# Reading a Minibinder Against a LysR Substrate-Binding Domain, One Change at a Time

The target is a LysR substrate-binding domain-containing protein from Alteromonas.

Target sequence: MCESIGARHTFTEKYPDIKLFISESDALRDIVSEGIDCVLRVGRLADEHLVAKPLCQLEEVTVASPSYLKKAGLPCCIDDLHTHKMIGFYASDQSAPMPLEFCEDNGTIRELSIPRSISVNSAESLVALALQGMGIVQVPRYHIEAHLKEGRLVTLLTHVPPSPSPLTLLYPQNRKYSARVNVFIEWLESII

Starting binder sequence: MKKIVPVVVNGVEYRLPVDFPEKKNGSEAFAVYDKDGNLWLVLIVYDAEKKEIRVKLYPVDEQ

The two are predicted to dock like this:
């Protein structure tokens, strides 16, 4: 299930009557007025009056393209990043781009900001620019499985990965006993 | 899956350790020198569906 979240036809072909929204930002729409049955939320929950069902933790990875690494060199530790560049990512409702994050062996979370070649506000743009060699990025692994398979992106600093992102199913309280939402939930649970 | 991958880079032999989860694609890189002192990027790429490891070599650009 976690690896298939990026394959949109997996969800919509199985249950065409379910109006699903996939959210990677805090800016949730009025899902009731738009007829949205449920939301797959990647990342931290906002303050919402929705039923929240935790599903799993999505692996995040640090990556760059070989074309970038040919120019900048291969970092072997966090301190090597001092001579590197990242692609900036502006999460919803933030005035500054997110730093790089590393989970060290002792459980310490280390944040690092290094020069940004360019900044974007979507994971799709982040990956596209990483493929063009614009810098180092941190993304959920599901966005880039094919790029790892073909060597277009390479994982870096795997001994100090970033924190995983939670995946949560959100739906309105009035859908808690909906038969079609419950059938969808049972399917989700069977594939995770 | 732990493996030692032998790679020859323009006259120098390396034995590169990788540890890929069996069911996940993977791509790991190493920086190594050839016999002339030139730096190379070695990619070890794992295809989990085919259970195959491929090696790609890139010379690192000079400044």

Every structure and every binding outcome below is a computational prediction; nothing here was measured in an experiment.

## 1. D61->Q

The template, meaning the best design so far, begins as the starting binder. Its D61 sits in a loop near the end of the chain, pairing backbone to backbone with the target's K70 and resting against that lysine's side chain. How would you describe the impact of D61->Q on binding?

Negative, most likely. The mutant is predicted to bind less well, so the template stays as it is. The model no longer places Q61 reliably against the target. Glutamine is neutral, and losing a negative charge beside a lysine is a plausible reason.

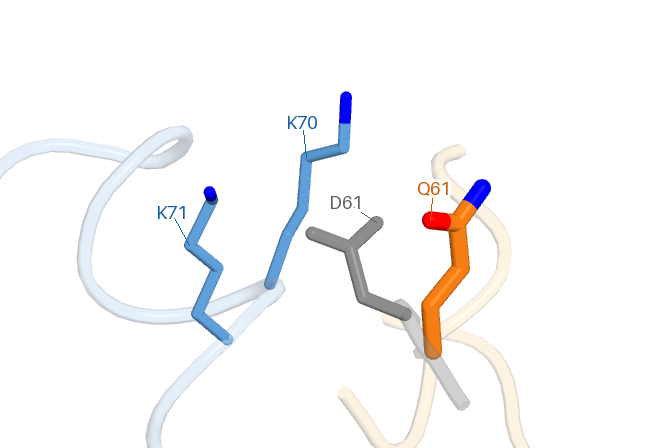
Close-up of D61->Q, with the old side chain in gray, the new one in orange and the target's K70 and K71 in blue. The close-ups each come from a single predicted structure, whose polar contacts are dashed; the text follows the consensus of the predictions, so the two can differ.

## 2. Y46->D

Y46 lies on the binder's fourth strand and only grazes the target's K149. Summarise the binding consequence of the Y46->D variant for the target.

Much reduced binding, by prediction, and the template is kept. D46 has no dependable placement at the interface. A negative charge ought to suit K149, so the likelier problem is the loss of a large aromatic side chain.

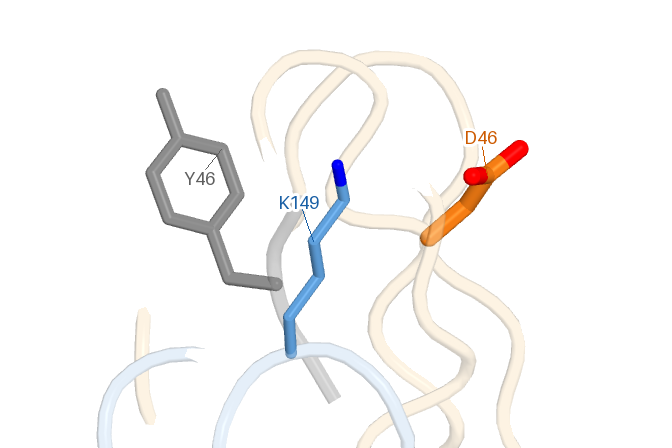
Close-up of Y46->D beside the target's K149, with the mutant laid onto the earlier design's pose.

## 3. A31->V

A31, on the third strand, sits against the target's L74. What's the likely effect of making this small side chain larger with A31->V?

Likely no real change, so the template is not replaced. V31 still rests on L74, but the binder's L41 loses its own contact with that leucine. The added bulk may simply trade one greasy contact for another.

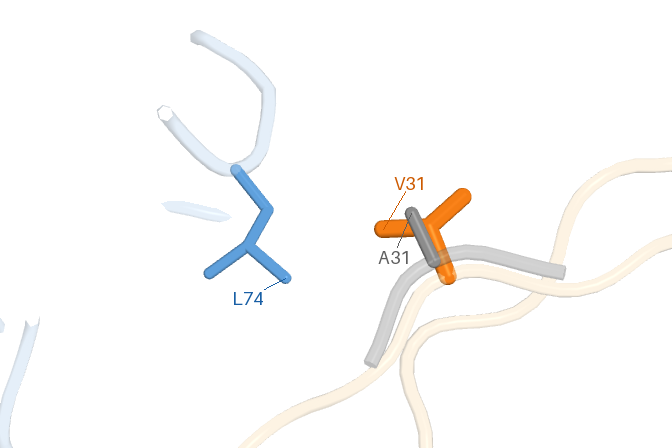
Close-up of A31->V, with the target's L74 drawn.

## 4. L41->V

In the template, L41 on the fourth strand reaches three greasy target residues: P66, L69 and L74. Suppose L41->V were introduced into the binder. What would happen to its binding?

It would probably weaken, and by a large margin; the template stands. The model cannot settle V41 against the target with any certainty. Valine is also greasy but shorter, so it probably fills this patch less well.

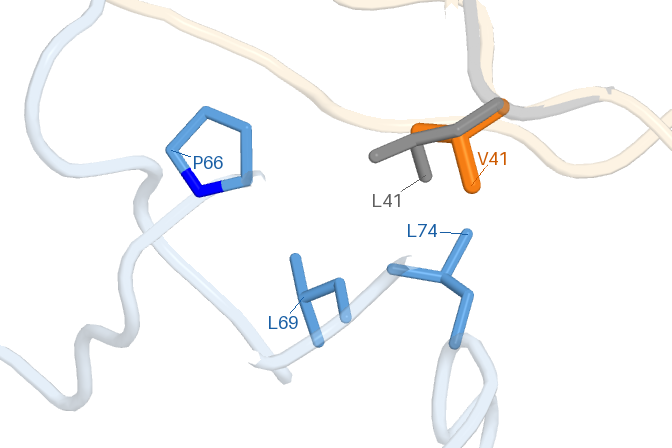
Close-up of L41->V near the target's P66, L69 and L74, with the mutant laid onto the earlier design's pose.

## 5. R15->Q

R15 is on the second strand and makes no steady contact with the target. How would binding to the target shift if the binder took on R15->Q?

It would probably strengthen, and this mutant becomes the template. Yet Q15 makes no steady contact either. The change swaps a positive side chain for a neutral polar one, but nothing at the interface explains the predicted gain.

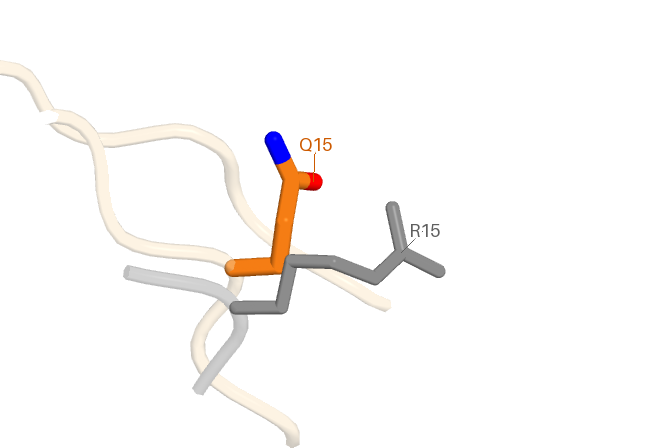
Close-up of R15->Q, where no target residue is close enough to be drawn.

## 6. F30->H

F30, on the third strand, makes only a marginal contact with the target's L74. Does F30->H cost us anything in binding to the target?

No, it is predicted to gain binding, and the change is carried forward in the template. H30 meets L74 just as lightly as the phenylalanine did. Histidine is the more polar ring, but the contacts leave the improvement unexplained.

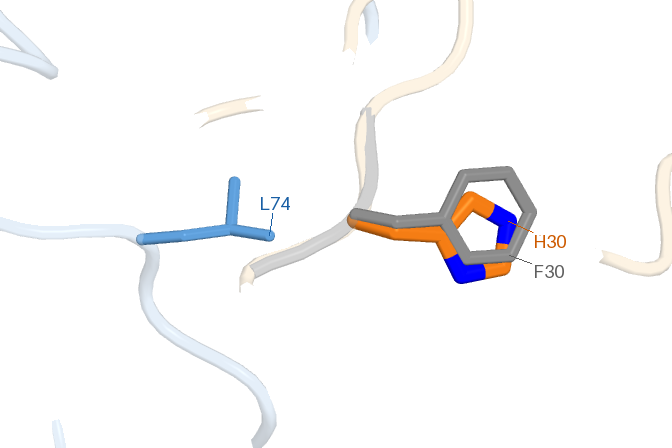
Close-up of F30->H, with the target's L74 drawn.

## 7. S27->A

S27 is a busy residue on the third strand. Its side chain hydrogen-bonds to the backbone of the target's L153 and it rests on L148, while its backbone bonds to T155, including a backbone-to-backbone pairing. How would you describe the impact of S27->A on binding?

Strongly negative, most likely, and the template does not change. The predicted pose moves: A27 now pairs through its backbone with the target's K19 and F21. K24 loses its contact with R141, and D61 its contact with K71. Alanine has no hydroxyl to make the serine's side-chain bond, which may be why the original pose is not held.

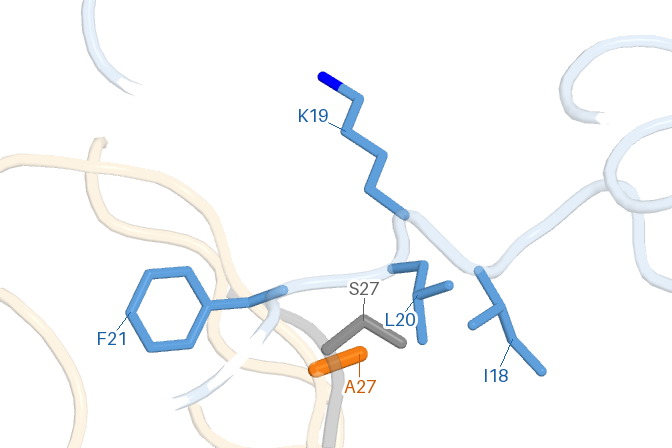
Close-up of S27->A near the target's I18, K19, L20 and F21, with the old binder laid onto the new pose.

## 8. Q63->R

Q63 is the last residue of the binder, in a loop, where it lightly touches the target's K71. Summarise the binding consequence of the Q63->R variant for the target.

Essentially unaltered binding, by prediction, so the template remains. R63 touches K71 just as lightly. Arginine and lysine are both positive, so there is little reason to expect a new attraction.

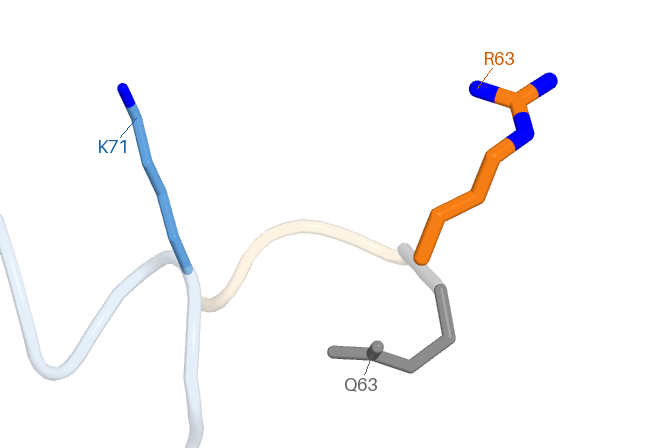
Close-up of Q63->R, with the target's K71 drawn.

## 9. N25->T

N25 occupies a loop just before the third strand. Its backbone hydrogen-bonds to the target's R141, its side chain bonds to E145, and it also lies against K149. What's the likely effect of N25->T?

Likely a large loss in binding, and the template is retained. T25 keeps the R141 bond and the K149 contact but not the bond to E145. Nearby, D47 gains a salt bridge with K149, while K24 loses its contact with R141, and S27 loses both its contact with L148 and its backbone pairing with T155. Threonine lacks asparagine's amide group, and the loosened neighbors probably add to the harm.

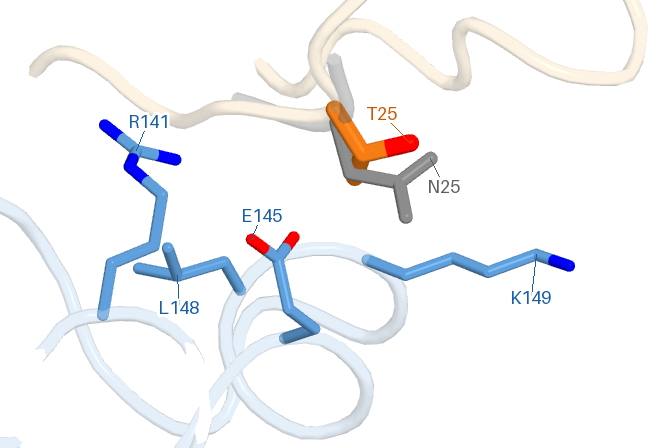
Close-up of N25->T, with the target's R141, E145, L148 and K149 drawn.

## 10. K56->R

K56, on the fifth strand, uses its side chain to hydrogen-bond to the backbone of the target's E150. Suppose K56->R were introduced into the binder. What would happen to its binding?

It would probably weaken, leaving the template in place. R56 makes the same kind of bond to E150, so the listed contacts do not account for the loss. Arginine's larger head group may fit less comfortably here, but that is only a guess.

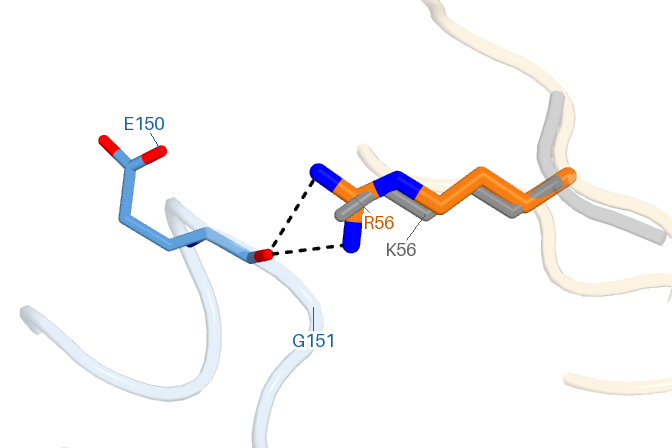
Close-up of K56->R, with the target's E150 and G151 drawn.

## 11. E28->P with Y58->S

This mutant carries two changes. E28, on the third strand, brushes the target's V154 and T155; Y58, on the fifth, lies against P66 and K70. How would binding to the target shift if the binder took on both?

It would likely weaken a great deal, and the template holds its place. Neither P28 nor S58 is placed with confidence. Proline tends to disrupt strands, and serine lacks tyrosine's aromatic ring, so either change could do harm. Made together, they cannot be blamed separately.

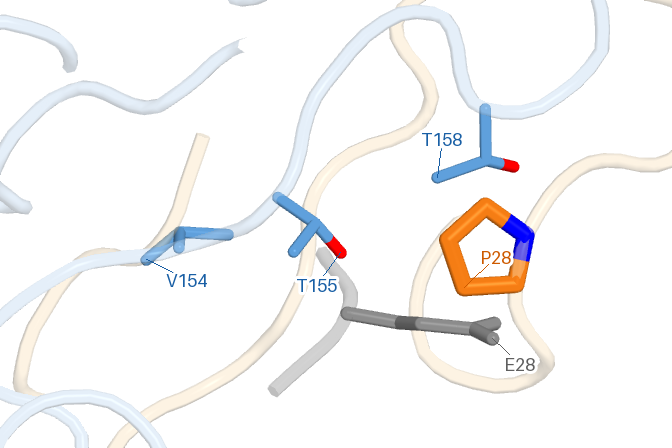
Close-up of E28->P near the target's V154, T155 and T158, with the mutant laid onto the earlier design's pose.

## 12. V45->A with R54->I

Two changes again. V45, on the fourth strand, rests on the target's K149 and G151. R54, on the fifth, forms a salt bridge with E150, and its side chain bonds to the backbone of K149. Does this pair cost us anything in binding to the target?

Yes, some binding is predicted to be lost, and the template is unchanged. A45 and I54 keep only faint contacts. E49 loses its salt bridge with K149, though N25 gains hydrogen bonds to E145. Isoleucine has no charge to offer E150, a likely part of the cost, but the pair leaves each change's share unknown.

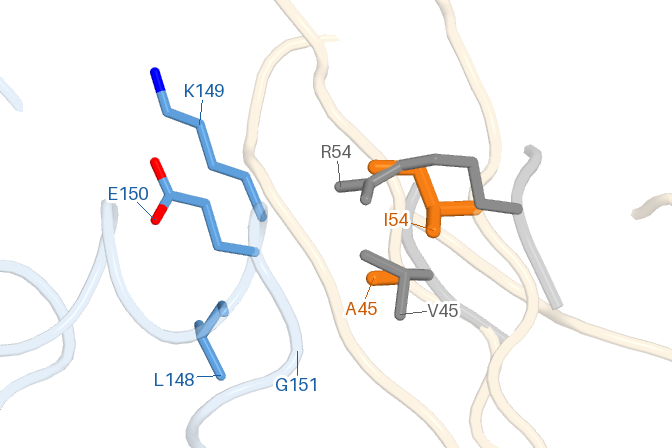
Close-up of V45->A and R54->I, with the target's L148, K149, E150 and G151 drawn.

## 13. D47->S

D47, near the end of the fourth strand, lies against the target's K149. How would you describe the impact of D47->S on binding?

Strongly negative, most likely; the template is not updated. S47 has no trustworthy position at the interface. Serine is neutral, so the binder probably misses a negative charge facing this lysine.

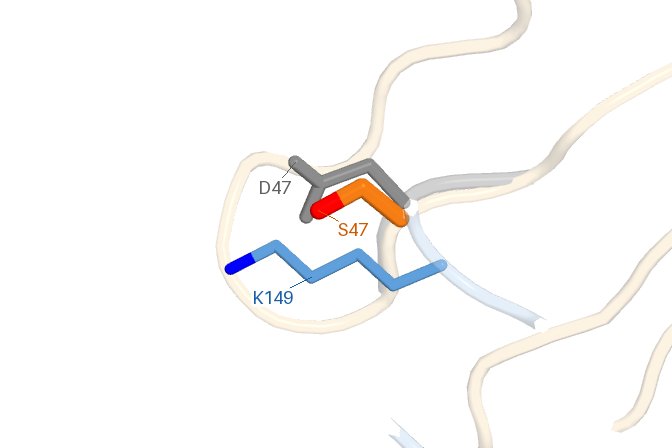
Close-up of D47->S, with the target's K149 drawn.

## 14. K24->R with L43->V

This mutant also combines two changes. In the current template, K24 in the loop forms salt bridges with the target's E3 and E59, and rests on E3 and on R141, whose like charge is close by. L43, on the fourth strand, covers P66, G151 and V154. Summarise the binding consequence of the paired variant for the target.

Enhanced binding, by prediction, and both changes enter the template. R24 keeps all of K24's contacts, while V43 keeps only V154. D61 gains a salt bridge with K70, but N25 loses its bond to E145, V45 its contact with G151, and Y58 its contact with K70. The extra salt bridge may help, though neither change can claim the gain alone.

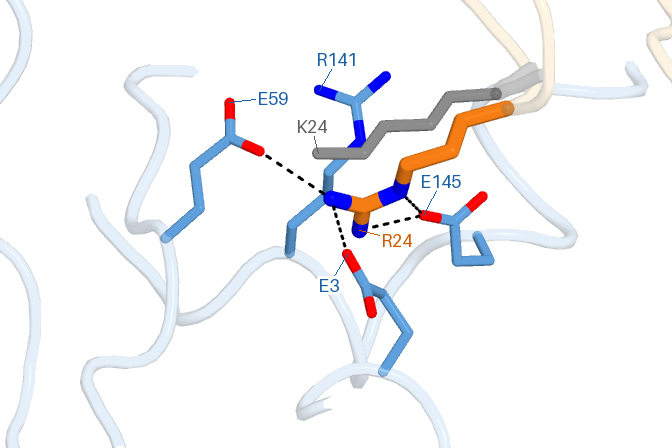
Close-up of K24->R, with the target's E3, E59, R141 and E145 drawn.

## 15. V45->K

V45 now rests on the target's K149 alone. What's the likely effect of V45->K?

Likely a large loss in binding, so the template survives. K45 reaches E150 and G151, and its side chain bonds to the backbone of E150. D47 gains a salt bridge with K149, but K56 loses its own bond to E150's backbone. Adding a positive charge close to K149 is a plausible cause of the trouble.

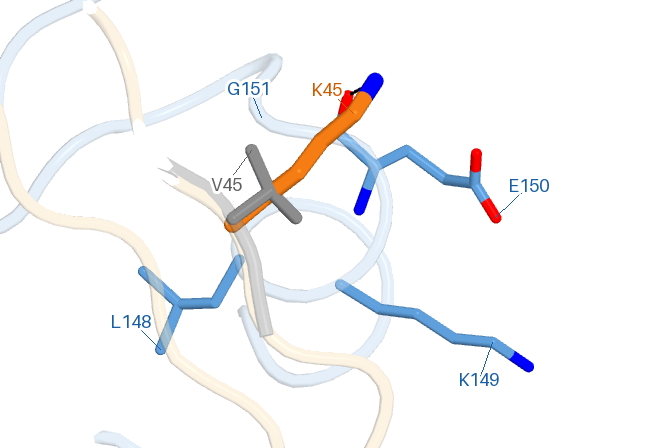
Close-up of V45->K, with the target's L148, K149, E150 and G151 drawn.

## 16. R24->I

R24, recently introduced, has salt bridges with the target's E3 and E59 and sits close to the like-charged R141. Suppose R24->I were introduced into the binder. What would happen to its binding?

Probably little change at all, and the template keeps its arginine. I24 retains only the contact with R141, while N25 regains its bond to E145. Losing two salt bridges may be offset by removing the repulsion from R141.

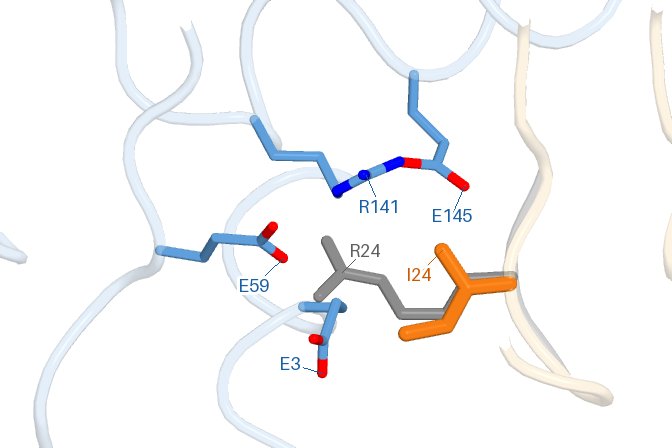
Close-up of R24->I, with the target's E3, E59, R141 and E145 drawn.

## 17. E28->Q with K56->Q

The two changes here remove a charge each. E28 brushes the target's V154 and T155, and K56 bonds through its side chain to the backbone of E150. How would binding to the target shift if the binder took on both?

It would probably not shift, and the template stays put. Q28 makes the same light contacts, and Q56 keeps the bond to E150. Glutamine is still polar, which may be all that these two places need, at least when changed together.

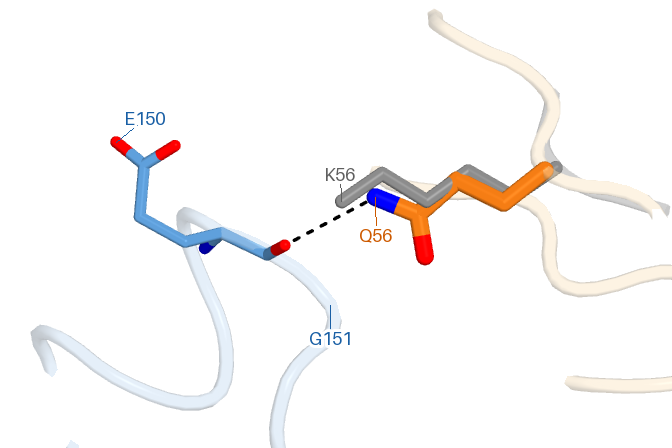
Close-up of K56->Q, with the target's E150 and G151 drawn.

## Where the template ends up

The best design is the fourteenth mutant, carrying R15->Q, F30->H, K24->R and L43->V. It is predicted to bind far better than the starting binder.

Final binder sequence: MKKIVPVVVNGVEYQLPVDFPEKRNGSEAHAVYDKDGNLWLVVIVYDAEKKEIRVKLYPVDEQ

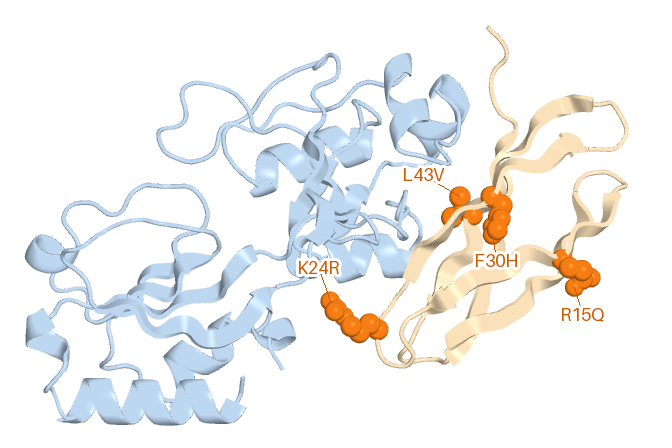
The whole final complex, with the target in pale blue, the binder in pale orange, and the side chains that differ from the start as orange spheres.

## What this target wants from a binder

The predictions favor a binder whose strands carry a greasy center with well-placed charges around it. At position 41, leucine suits the target's P66, L69 and L74, and even valine looks too short. Position 27 wants serine, whose side chain and backbone both bond to the target. Position 25 favors asparagine over threonine, although its bond to E145 comes and goes without deciding the outcome.

Negative charge is favored at 47, facing K149, and at 61, beside K70. Position 46 favors its tyrosine over aspartate. At 45, valine is preferred and lysine is best avoided. R54 offers a charge to E150, but it was changed only alongside V45, so its own weight is uncertain. Likewise, proline at 28 and serine at 58 are a pair to avoid, with the blame unshared.

Other places are more forgiving. Position 24 accepts arginine or isoleucine, 31 accepts alanine or valine, and 63 accepts glutamine or arginine. Position 56 seems to tolerate glutamine, tested together with a change at 28, but not arginine. Finally, glutamine at 15 and histidine at 30 are predicted to help for reasons the contacts do not show, so they are better treated as observations than as rules.